Designing a minibinder against a Curtobacterium protein

The target is the centromere protein J C-terminal domain-containing protein from an unclassified Curtobacterium, or possibly one domain of it.

Target sequence: MTAALRKKQTGEPYRNAGHFGHRVHAPDSTHLVSTAAVGGYDQVDADLVGSVSYLRGGAFHREDGPARVLIDGTEEWYRRGLLHSFDDQPAVVSSTGDLEWRRDGVPHRDGGKPAKVLADGTQMHLRNGQLHRDGDQPAVSSPNGRTEYWVDGKRHRDPAAGPARIHPDGAVEYWVHGVRSAT

Starting binder: MADLDVEGFDFDEAAAQLEEIAEKGAAAKDPAEKERLKKEFVLASHEAVEELIEAAKEADPDKPFTRSQIRRLQRQFFMDVWAAKLGIEPRR

Modelled complex:
């Protein structure tokens, strides 16, 4: 794997558009090499479907902007081959307006903030890849009234505090540690 | 923003550079050279959009281009119109 290559299989998820057997023809000039050390990358590459990738040591990496920009406008931030949020910047900004925060490839966000915000305004709180929120607060909430309480990936709310799931039409469900309850 | 008036960014020059690459790519007979020119067009288009974003930030730091504006520029002006000459499938 050259400094510009994004393939598999030496143990990194570097697979920059994995259908490339190699990334850049030598001796052509389709491959721009950036000297911008501020961004932490050593190569910029494009594929035949219109995406642009920034790499360091053959893995997606860029500190001052997205390391991948797809033709549809989706932007992805990577640190050493893993989706990653720098300075509370989303790690993914999709072309449809969905946002996702990640820490070393795993959906996660500190400070009680949602790790996914969908274009419809739905907010989802995740910790270490699991729906979760502390302190009797919903882990999922939508503008249409959808509200869900989750602890470590399981629907849960103390029944004395209220239902663990509220549907947009007002129907409610009670859940304790992932098991639906009549109380 | 179909008619961007951004100081420091020359839309006609950017379009001419992209068109020149696309014309070379369409005329190239060697498959390897055509592939190289397709990648060159993609990179040049990306750089033009990055230059536009930076010029707009310098001209009005409080109103940076949004992701939707960037996508529209890429699709309408740089990628949809010129990518077809190179056989690159644009996204919707």
């Amino acid at each position: 794997m050259t400094a510009a290559l994004r393939k598999k299989q030496t143990g990194e998820p570097y697979r920059n558009a994995g259908h490339f057997g190699h990334r850049v023809h030598a001796p052509d000039s389709t491959h721009l090499v950036s000297t911008a050390a501020v961004g932490g990358y050593d190569q910029v590459d494009a594929d035949l479907v219109g995406s642009v990738s920034y790499l360091r040591g053959g893995a997606f990496h860029r500190e001052d902007g997205p390391a991948r920009v797809l033709i549809d406008g989706t932007e992805e931030w990577y640190r050493r081959g893993l989706l990653h949020s720098f300075d509370d910047q989303p790690a993914v900004v999709s072309s449809t307006g969905d946002l996702e925060w990640r820490r070393d490839g795993v959906p996660h966000r500190d400070g009680g903030k949602p790790a996914k915000v969908l274009a419809d305004g739905t907010q989802m709180h995740l910790r270490n890849g699991q729906l979760h929120r502390d302190g009797d607060q919903p882990a999922v909430s939508s503008p249409n009234g959808r509200t869900e309480y989750w602890v470590d990936g399981k629907r849960h709310r103390d029944p004395a505090a209220g239902p663990a799931r509220i549907h947009p039409d007002g129907a409610v469900e009670y859940w304790v540690h992932g098991v639906r309850s009549a109380t | 923003m179909a008619d961007l008036d951004v100081e420091g960014f020359d839309f006609d020059e950017a379009a001419a550079q992209l068109e020149e690459i696309a014309e070379k790519g369409a005329a190239a007979k060697d498959p390897a050279e055509k592939e190289r020119l397709k990648k060159e067009f993609v990179l040049a288009s990306h750089e033009a959009v990055e230059e536009l974003i930076e010029a707009a930030k310098e001209a009005d730091p409080d109103k940076p281009f949004t992701r939707s504006q960037i996508r529209r520029l890429q699709r309408q002006f740089f990628m949809d119109v010129w990518a077809a000459k190179l056989g690159i499938e644009p996204r919707r």

Every structure and every change in binding described here is a computed prediction, and none has been measured.

1. Q: Is Q74R likely to make the binder stickier toward the target? A: Yes, likely stickier, and this candidate becomes the running best. In binder helix 3, Q74 only grazes target V69, I71 and G73. The longer, positively charged arginine rests against V69 and forms a salt bridge with target E75, which probably explains the gain. The binder also shifts, so that its F78 replaces its M79 against target I71.

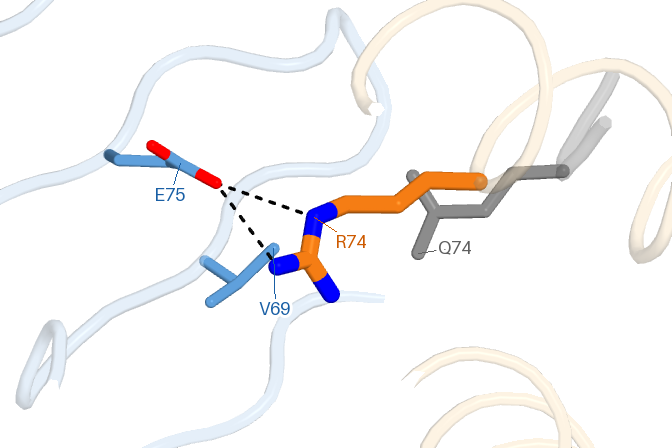
Q74R near target V69 and E75, with the old binder laid onto the new pose, the old side chain gray, the new one orange and target residues blue. These views use one predicted model apiece and draw its polar contacts as dashes; the description keeps to bonds found in a majority of the models.

2. Q: True or false: E35R would cost the binder some of its binding. A: False; predicted binding is retained at about the same level, and the running best stands. Glutamate and arginine both lean on target L48 from this spot in binder helix 2. Since reversing the charge matters so little, the contact probably relies on the hydrocarbon stretch that both side chains have.

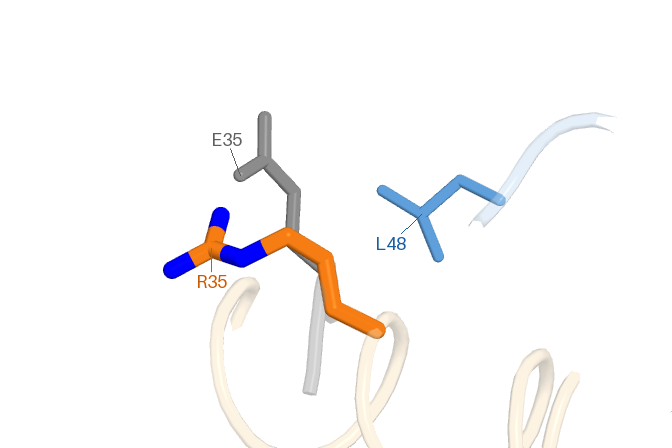
E35R beside target L48.

3. Q: In your view, does P90L make the binder stick better? A: No, predicted binding stays roughly where it is, and the change is set aside. Near the end of binder helix 3, neither proline nor leucine keeps a steady hold on the target. Binder R67 gains a salt bridge with target E75 as the pose moves, but brings no net benefit.

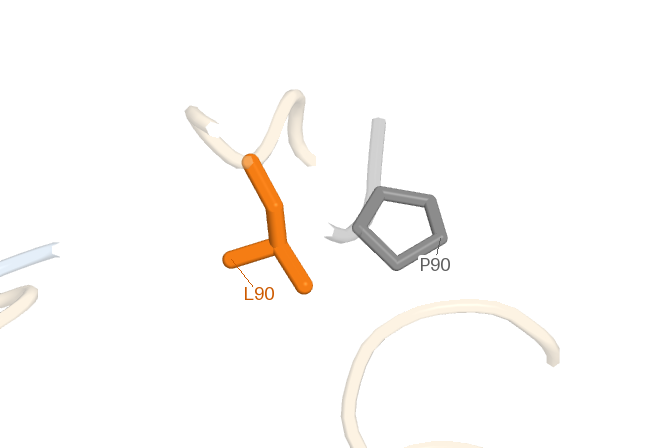
P90L, with the old binder laid onto the new pose and no target residue close enough to draw.

4. Q: In short, what is the expected effect of E7P on binding? A: It is expected to have little effect, so the running best stays. Position 7 lies in a binder loop, where a rigid proline is easier to accommodate than in a helix, and neither residue has a lasting target contact. Elsewhere, binder R91 reaches target D72 while binder R71 leaves target S95.

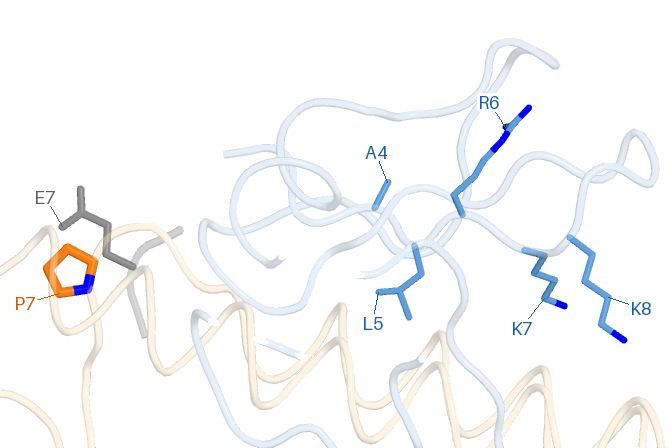
E7P with target A4, L5, R6, K7 and K8.

5. Q: Is R91W likely to make the binder stickier? A: No, binding is likely about the same, and the change is not kept. At the tip of binder helix 3, arginine lies against target V49, whereas tryptophan lies against target I71. Binder K39 also picks up target A46. The large ring seems merely to trade one hydrophobic partner for another.

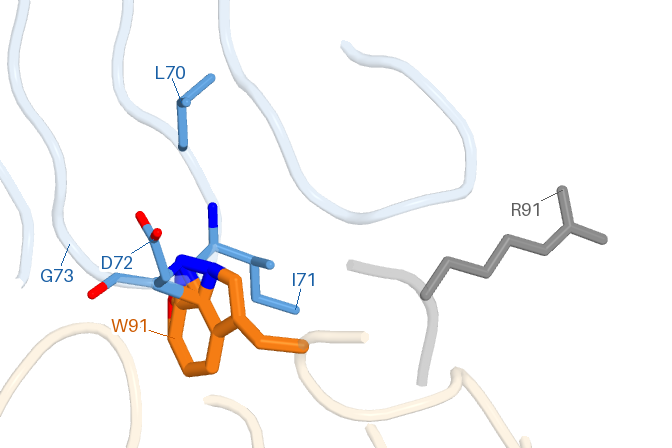
R91W near target L70, I71, D72 and G73, with the old binder laid onto the new pose.

6. Q: True or false: R67H+P90L would cost the binder some of its binding. A: False; it gains predicted binding and becomes the running best. Both changes lie in binder helix 3. R67 touches target P90 and V93, while the more compact histidine keeps only V93. Binder position 90 still has no steady partner. P90L alone makes little difference in candidate 3, which points to the histidine or the combination, but the contacts do not explain the gain.

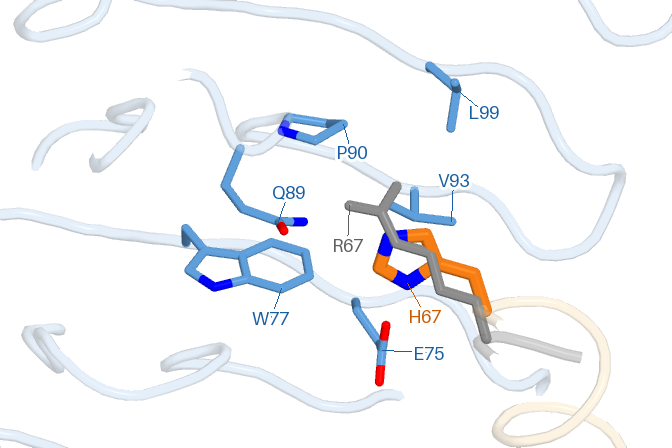
R67H among target E75, W77, Q89, P90, V93 and L99.

7. Q: Would you say K38F makes the binder stick better? A: Yes, it improves predicted binding, and the running best now includes it. From binder helix 2, lysine touches target L48, and phenylalanine extends that contact to target G50. Glycine has no side chain, so it leaves a flat patch that an aromatic ring can plausibly cover. Neighbouring binder K39 also gains contact with target A46 and D47.

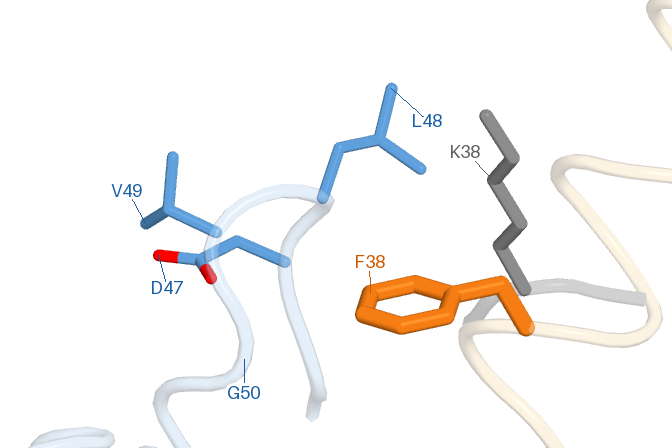
K38F beside target D47, L48, V49 and G50.

8. Q: Briefly, what is the expected effect of E35M+E50V? A: The pair is expected to diminish binding greatly, and is discarded. In binder helix 2, methionine keeps the contact that E35 makes with target L48. Valine, however, cannot replace the salt bridge between binder E50 and target R62, and only brushes target R15. Binder K39 also loses target D47. The missing bridge is the likeliest cause, although neither change is tested alone.

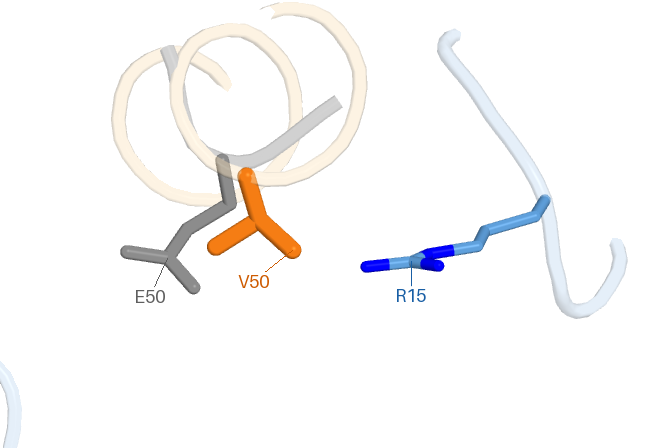
E50V near target R15, with the old binder laid onto the new pose.

9. Q: Is I53K likely to make the binder stickier? A: No, likely less sticky, so the running best keeps I53. Neither side chain at this position in binder helix 2 holds on to the target, so direct contacts do not account for the loss. Isoleucine may help hold the binder's helices together, a job for which a charged lysine is poorly suited.

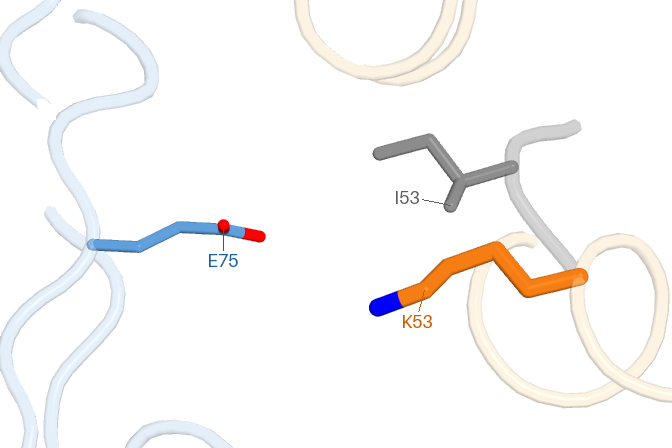
I53K with target E75.

10. Q: True or false: V42Q+H67L would cost the binder some of its binding. A: True; much predicted binding is lost, and the candidate is dropped. In the running best, V42 in binder helix 2 sits against target A46 and G50, and H67 in helix 3 meets target V93. The altered binder cannot be placed reliably, so its contacts are unknown. A polar glutamine may suit that snug, nonpolar site badly, but either change could be responsible.

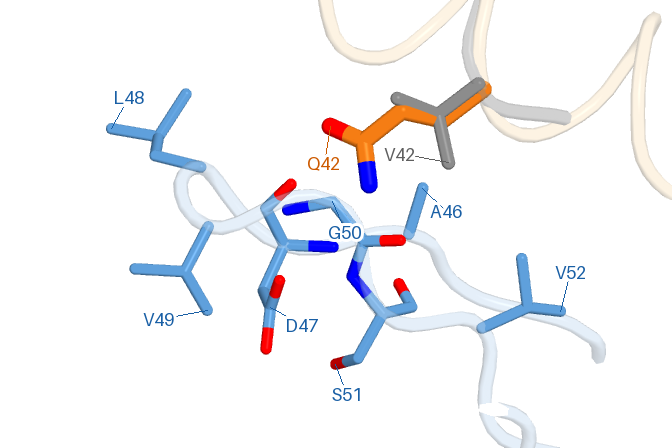
V42Q near target A46, G50 and V52, with the variant laid onto the earlier design's pose.

11. Q: As you see it, does F38Y+H67P make the binder stick better? A: No, it makes predicted binding worse, and neither change is kept. Tyrosine in binder helix 2 covers target L48 and G50 just as phenylalanine does. In helix 3, proline hardly reaches target V93, against which histidine rests. That weakened contact, or strain on the helix, may explain the loss, though the tyrosine's added hydroxyl cannot be ruled out.

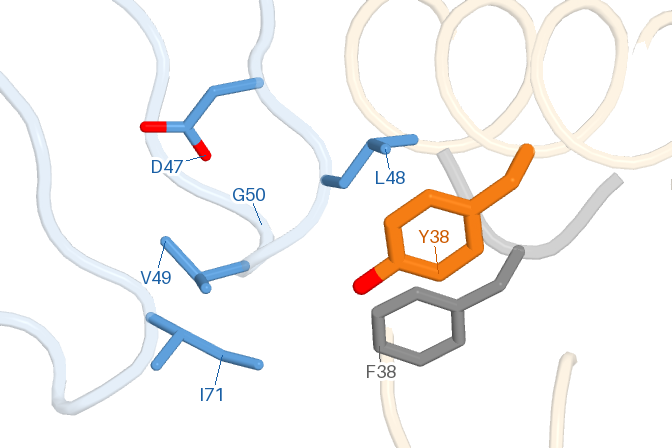
F38Y beside target L48, G50 and I71.

12. Q: What effect is D5E expected to have on binding? A: Essentially none, and the running best is unchanged. This binder loop position has no steady target partner before or after. Glutamate keeps the negative charge and adds just one carbon, so there is little for the interface to respond to.

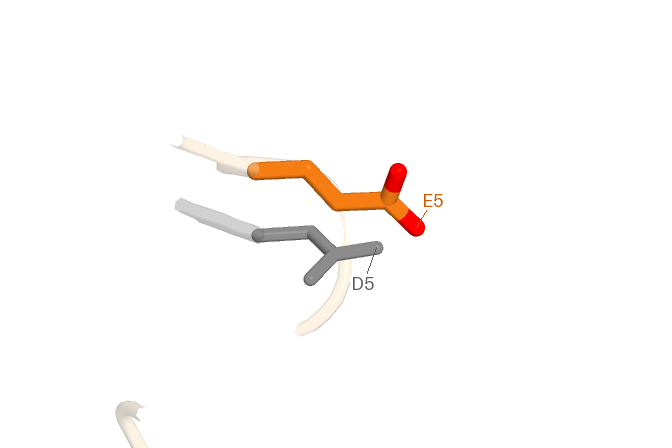
D5E, with no target residue near enough to be shown.

13. Q: Is L73V likely to make the binder stickier? A: No, likely less sticky, and L73 stays. Neither residue at this position in binder helix 3 engages the target steadily, but nearby binder R71 loses its contact with target G73. Valine is smaller and less comfortable in a helix than leucine, so it may disturb how the helix presents its other side chains.

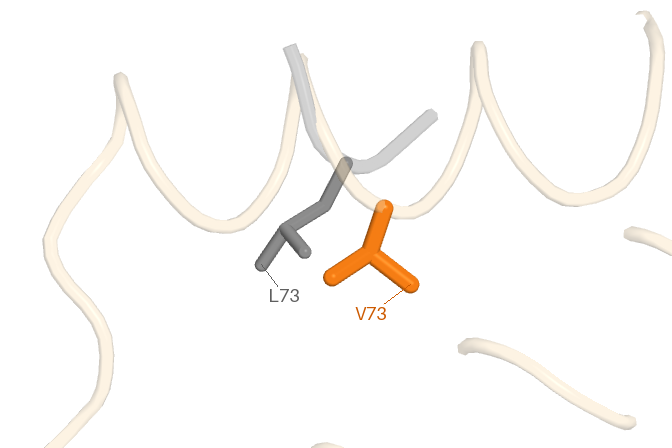
L73V, with no target residue within drawing range.

14. Q: True or false: H46I would cost the binder some of its binding. A: True; the predicted loss is large, and the running best keeps H46. From binder helix 2, histidine nestles against target V52, Y54 and V69 and forms a hydrogen bond with Y54. Isoleucine still meets the valines but loses Y54 altogether. This site appears to need a polar ring that can pair with the tyrosine as well as cover its hydrophobic neighbours.

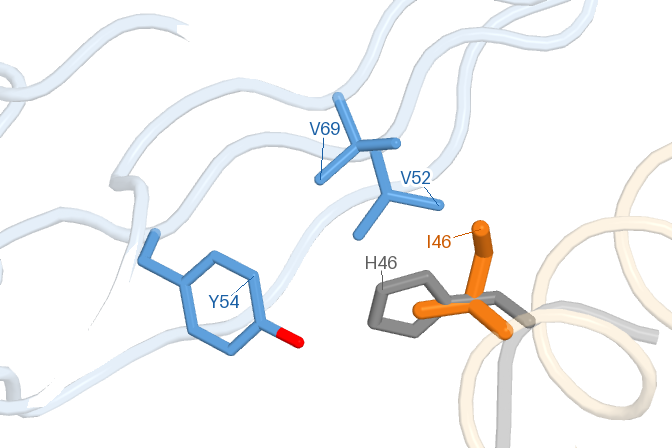
H46I with target V52, Y54 and V69, the old binder laid onto the new pose.

15. Q: In your opinion, does Q17I make the binder stick better? A: No, predicted binding stays roughly level, so the change is left out. In binder helix 1, glutamine just skims target M1, while isoleucine settles against target H19 and F20 in a shifted pose. Those rings are reasonable partners for a hydrophobic side chain, and the contacts alone do not show why no gain follows.

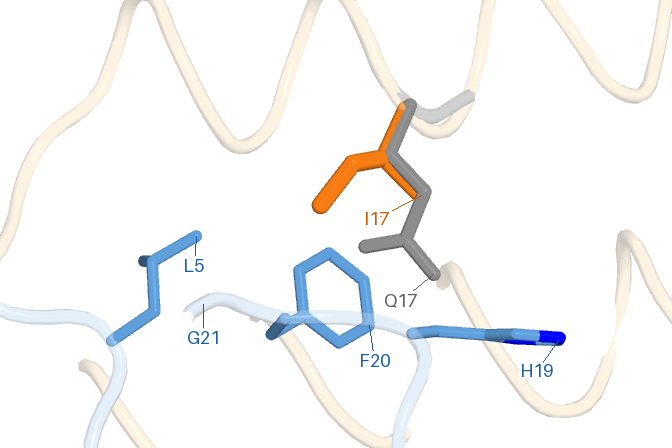
Q17I near target L5, H19, F20 and G21, with the old binder laid onto the new pose.

16. Q: What is the expected effect of V42L+E47F? A: Little or no effect is expected, and the running best stands. Both changes lie in binder helix 2. Leucine keeps valine's contacts with target A46 and G50 and adds target V52. E47 has no steady partner in the running best, whereas phenylalanine meets target L32 and V44. The extra hydrophobic contact seems tolerated but unrewarded, unless the two changes offset each other.

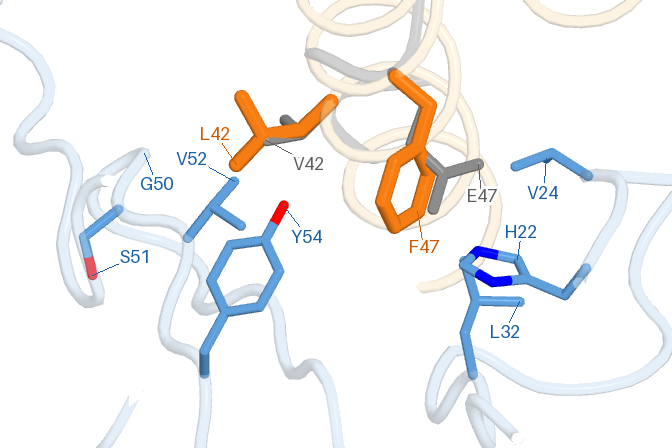
V42L+E47F near target L32, G50, V52 and Y54, with the old binder laid onto the new pose.

17. Q: Is E47Q likely to make the binder stickier? A: No, binding is likely much the same, and E47 stays. Glutamine removes a negative charge from binder helix 2 and makes only a glancing contact with target L32, where glutamate has no lasting one. Together with candidate 16, this suggests that the position asks for no particular chemistry.

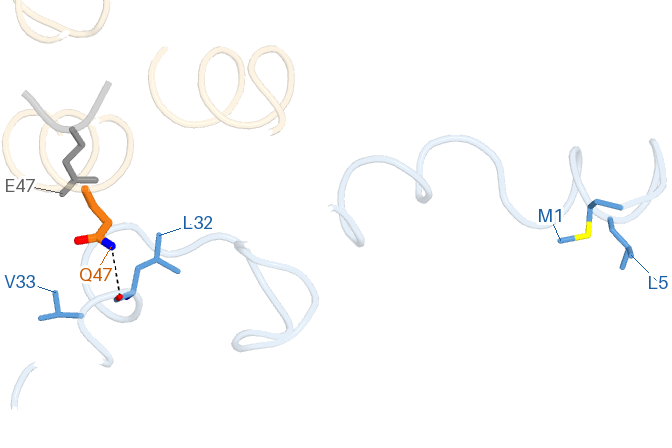
E47Q with target M1, L5, L32 and V33.

18. Q: True or false: L43P would cost the binder some of its binding. A: True; predicted binding falls sharply, and the change is discarded. L43 lies against target A46 and V52 from the middle of binder helix 2, and with proline no trustworthy placement emerges. Proline lacks both leucine's reach and the backbone hydrogen that a helix needs, so it probably distorts the segment that also carries binder V42 and H46.

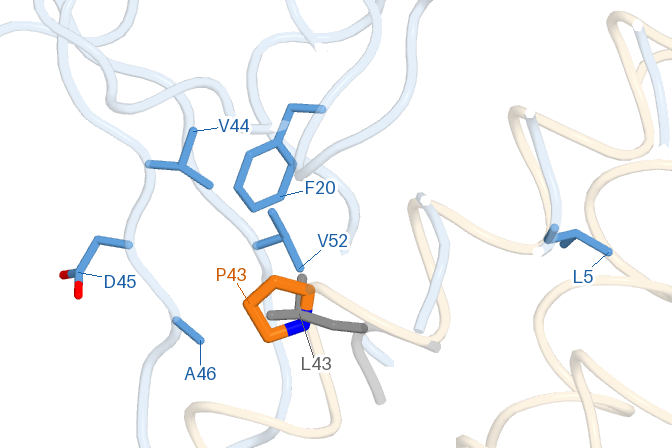
L43P near target V44, D45, A46 and V52.

The best design overall is candidate 7, which carries K38F+R67H+Q74R+P90L. It is predicted to bind far better than the starting binder, and its interface is modelled with confidence.

Final binder: MADLDVEGFDFDEAAAQLEEIAEKGAAAKDPAEKERLFKEFVLASHEAVEELIEAAKEADPDKPFTHSQIRRLRRQFFMDVWAAKLGIELRR

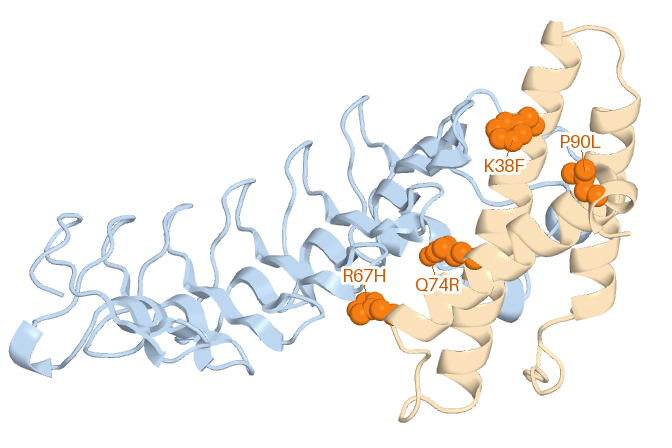
The final complex, with the target pale blue, the binder pale orange and the side chains that differ from the start as orange spheres.

The predictions favor a binder that lays helices 2 and 3 across the target's strands and adjoining loops. On helix 2, they favor an aromatic ring at 38 over target L48 and G50, with binder E35 and K39 also leaning on L48. Hydrophobic side chains at 42 and 43 cover target A46, G50 and V52. Histidine at 46 supplies the hydrogen bond to target Y54, and glutamate at 50 pairs with target R62.

On helix 3, they favor arginine at 74, which reaches across target V69 to E75. Histidine at 67 meets target V93, although its benefit is seen only alongside P90L. Binder R71 lies against target G73 and forms a hydrogen bond with the backbone of target S95, while binder F78 covers target I71.

The predictions argue against replacing the binder's H46 with a purely hydrophobic residue, putting proline into its contact-bearing helical stretches, or disturbing its I53 and L73, which seem to matter indirectly. On the less certain evidence of paired changes, they also disfavor losing the acid at binder position 50 or making position 42 polar. Extra hydrophobic contact from binder positions 17 and 47, or a bulky ring at 91, brings no predicted gain.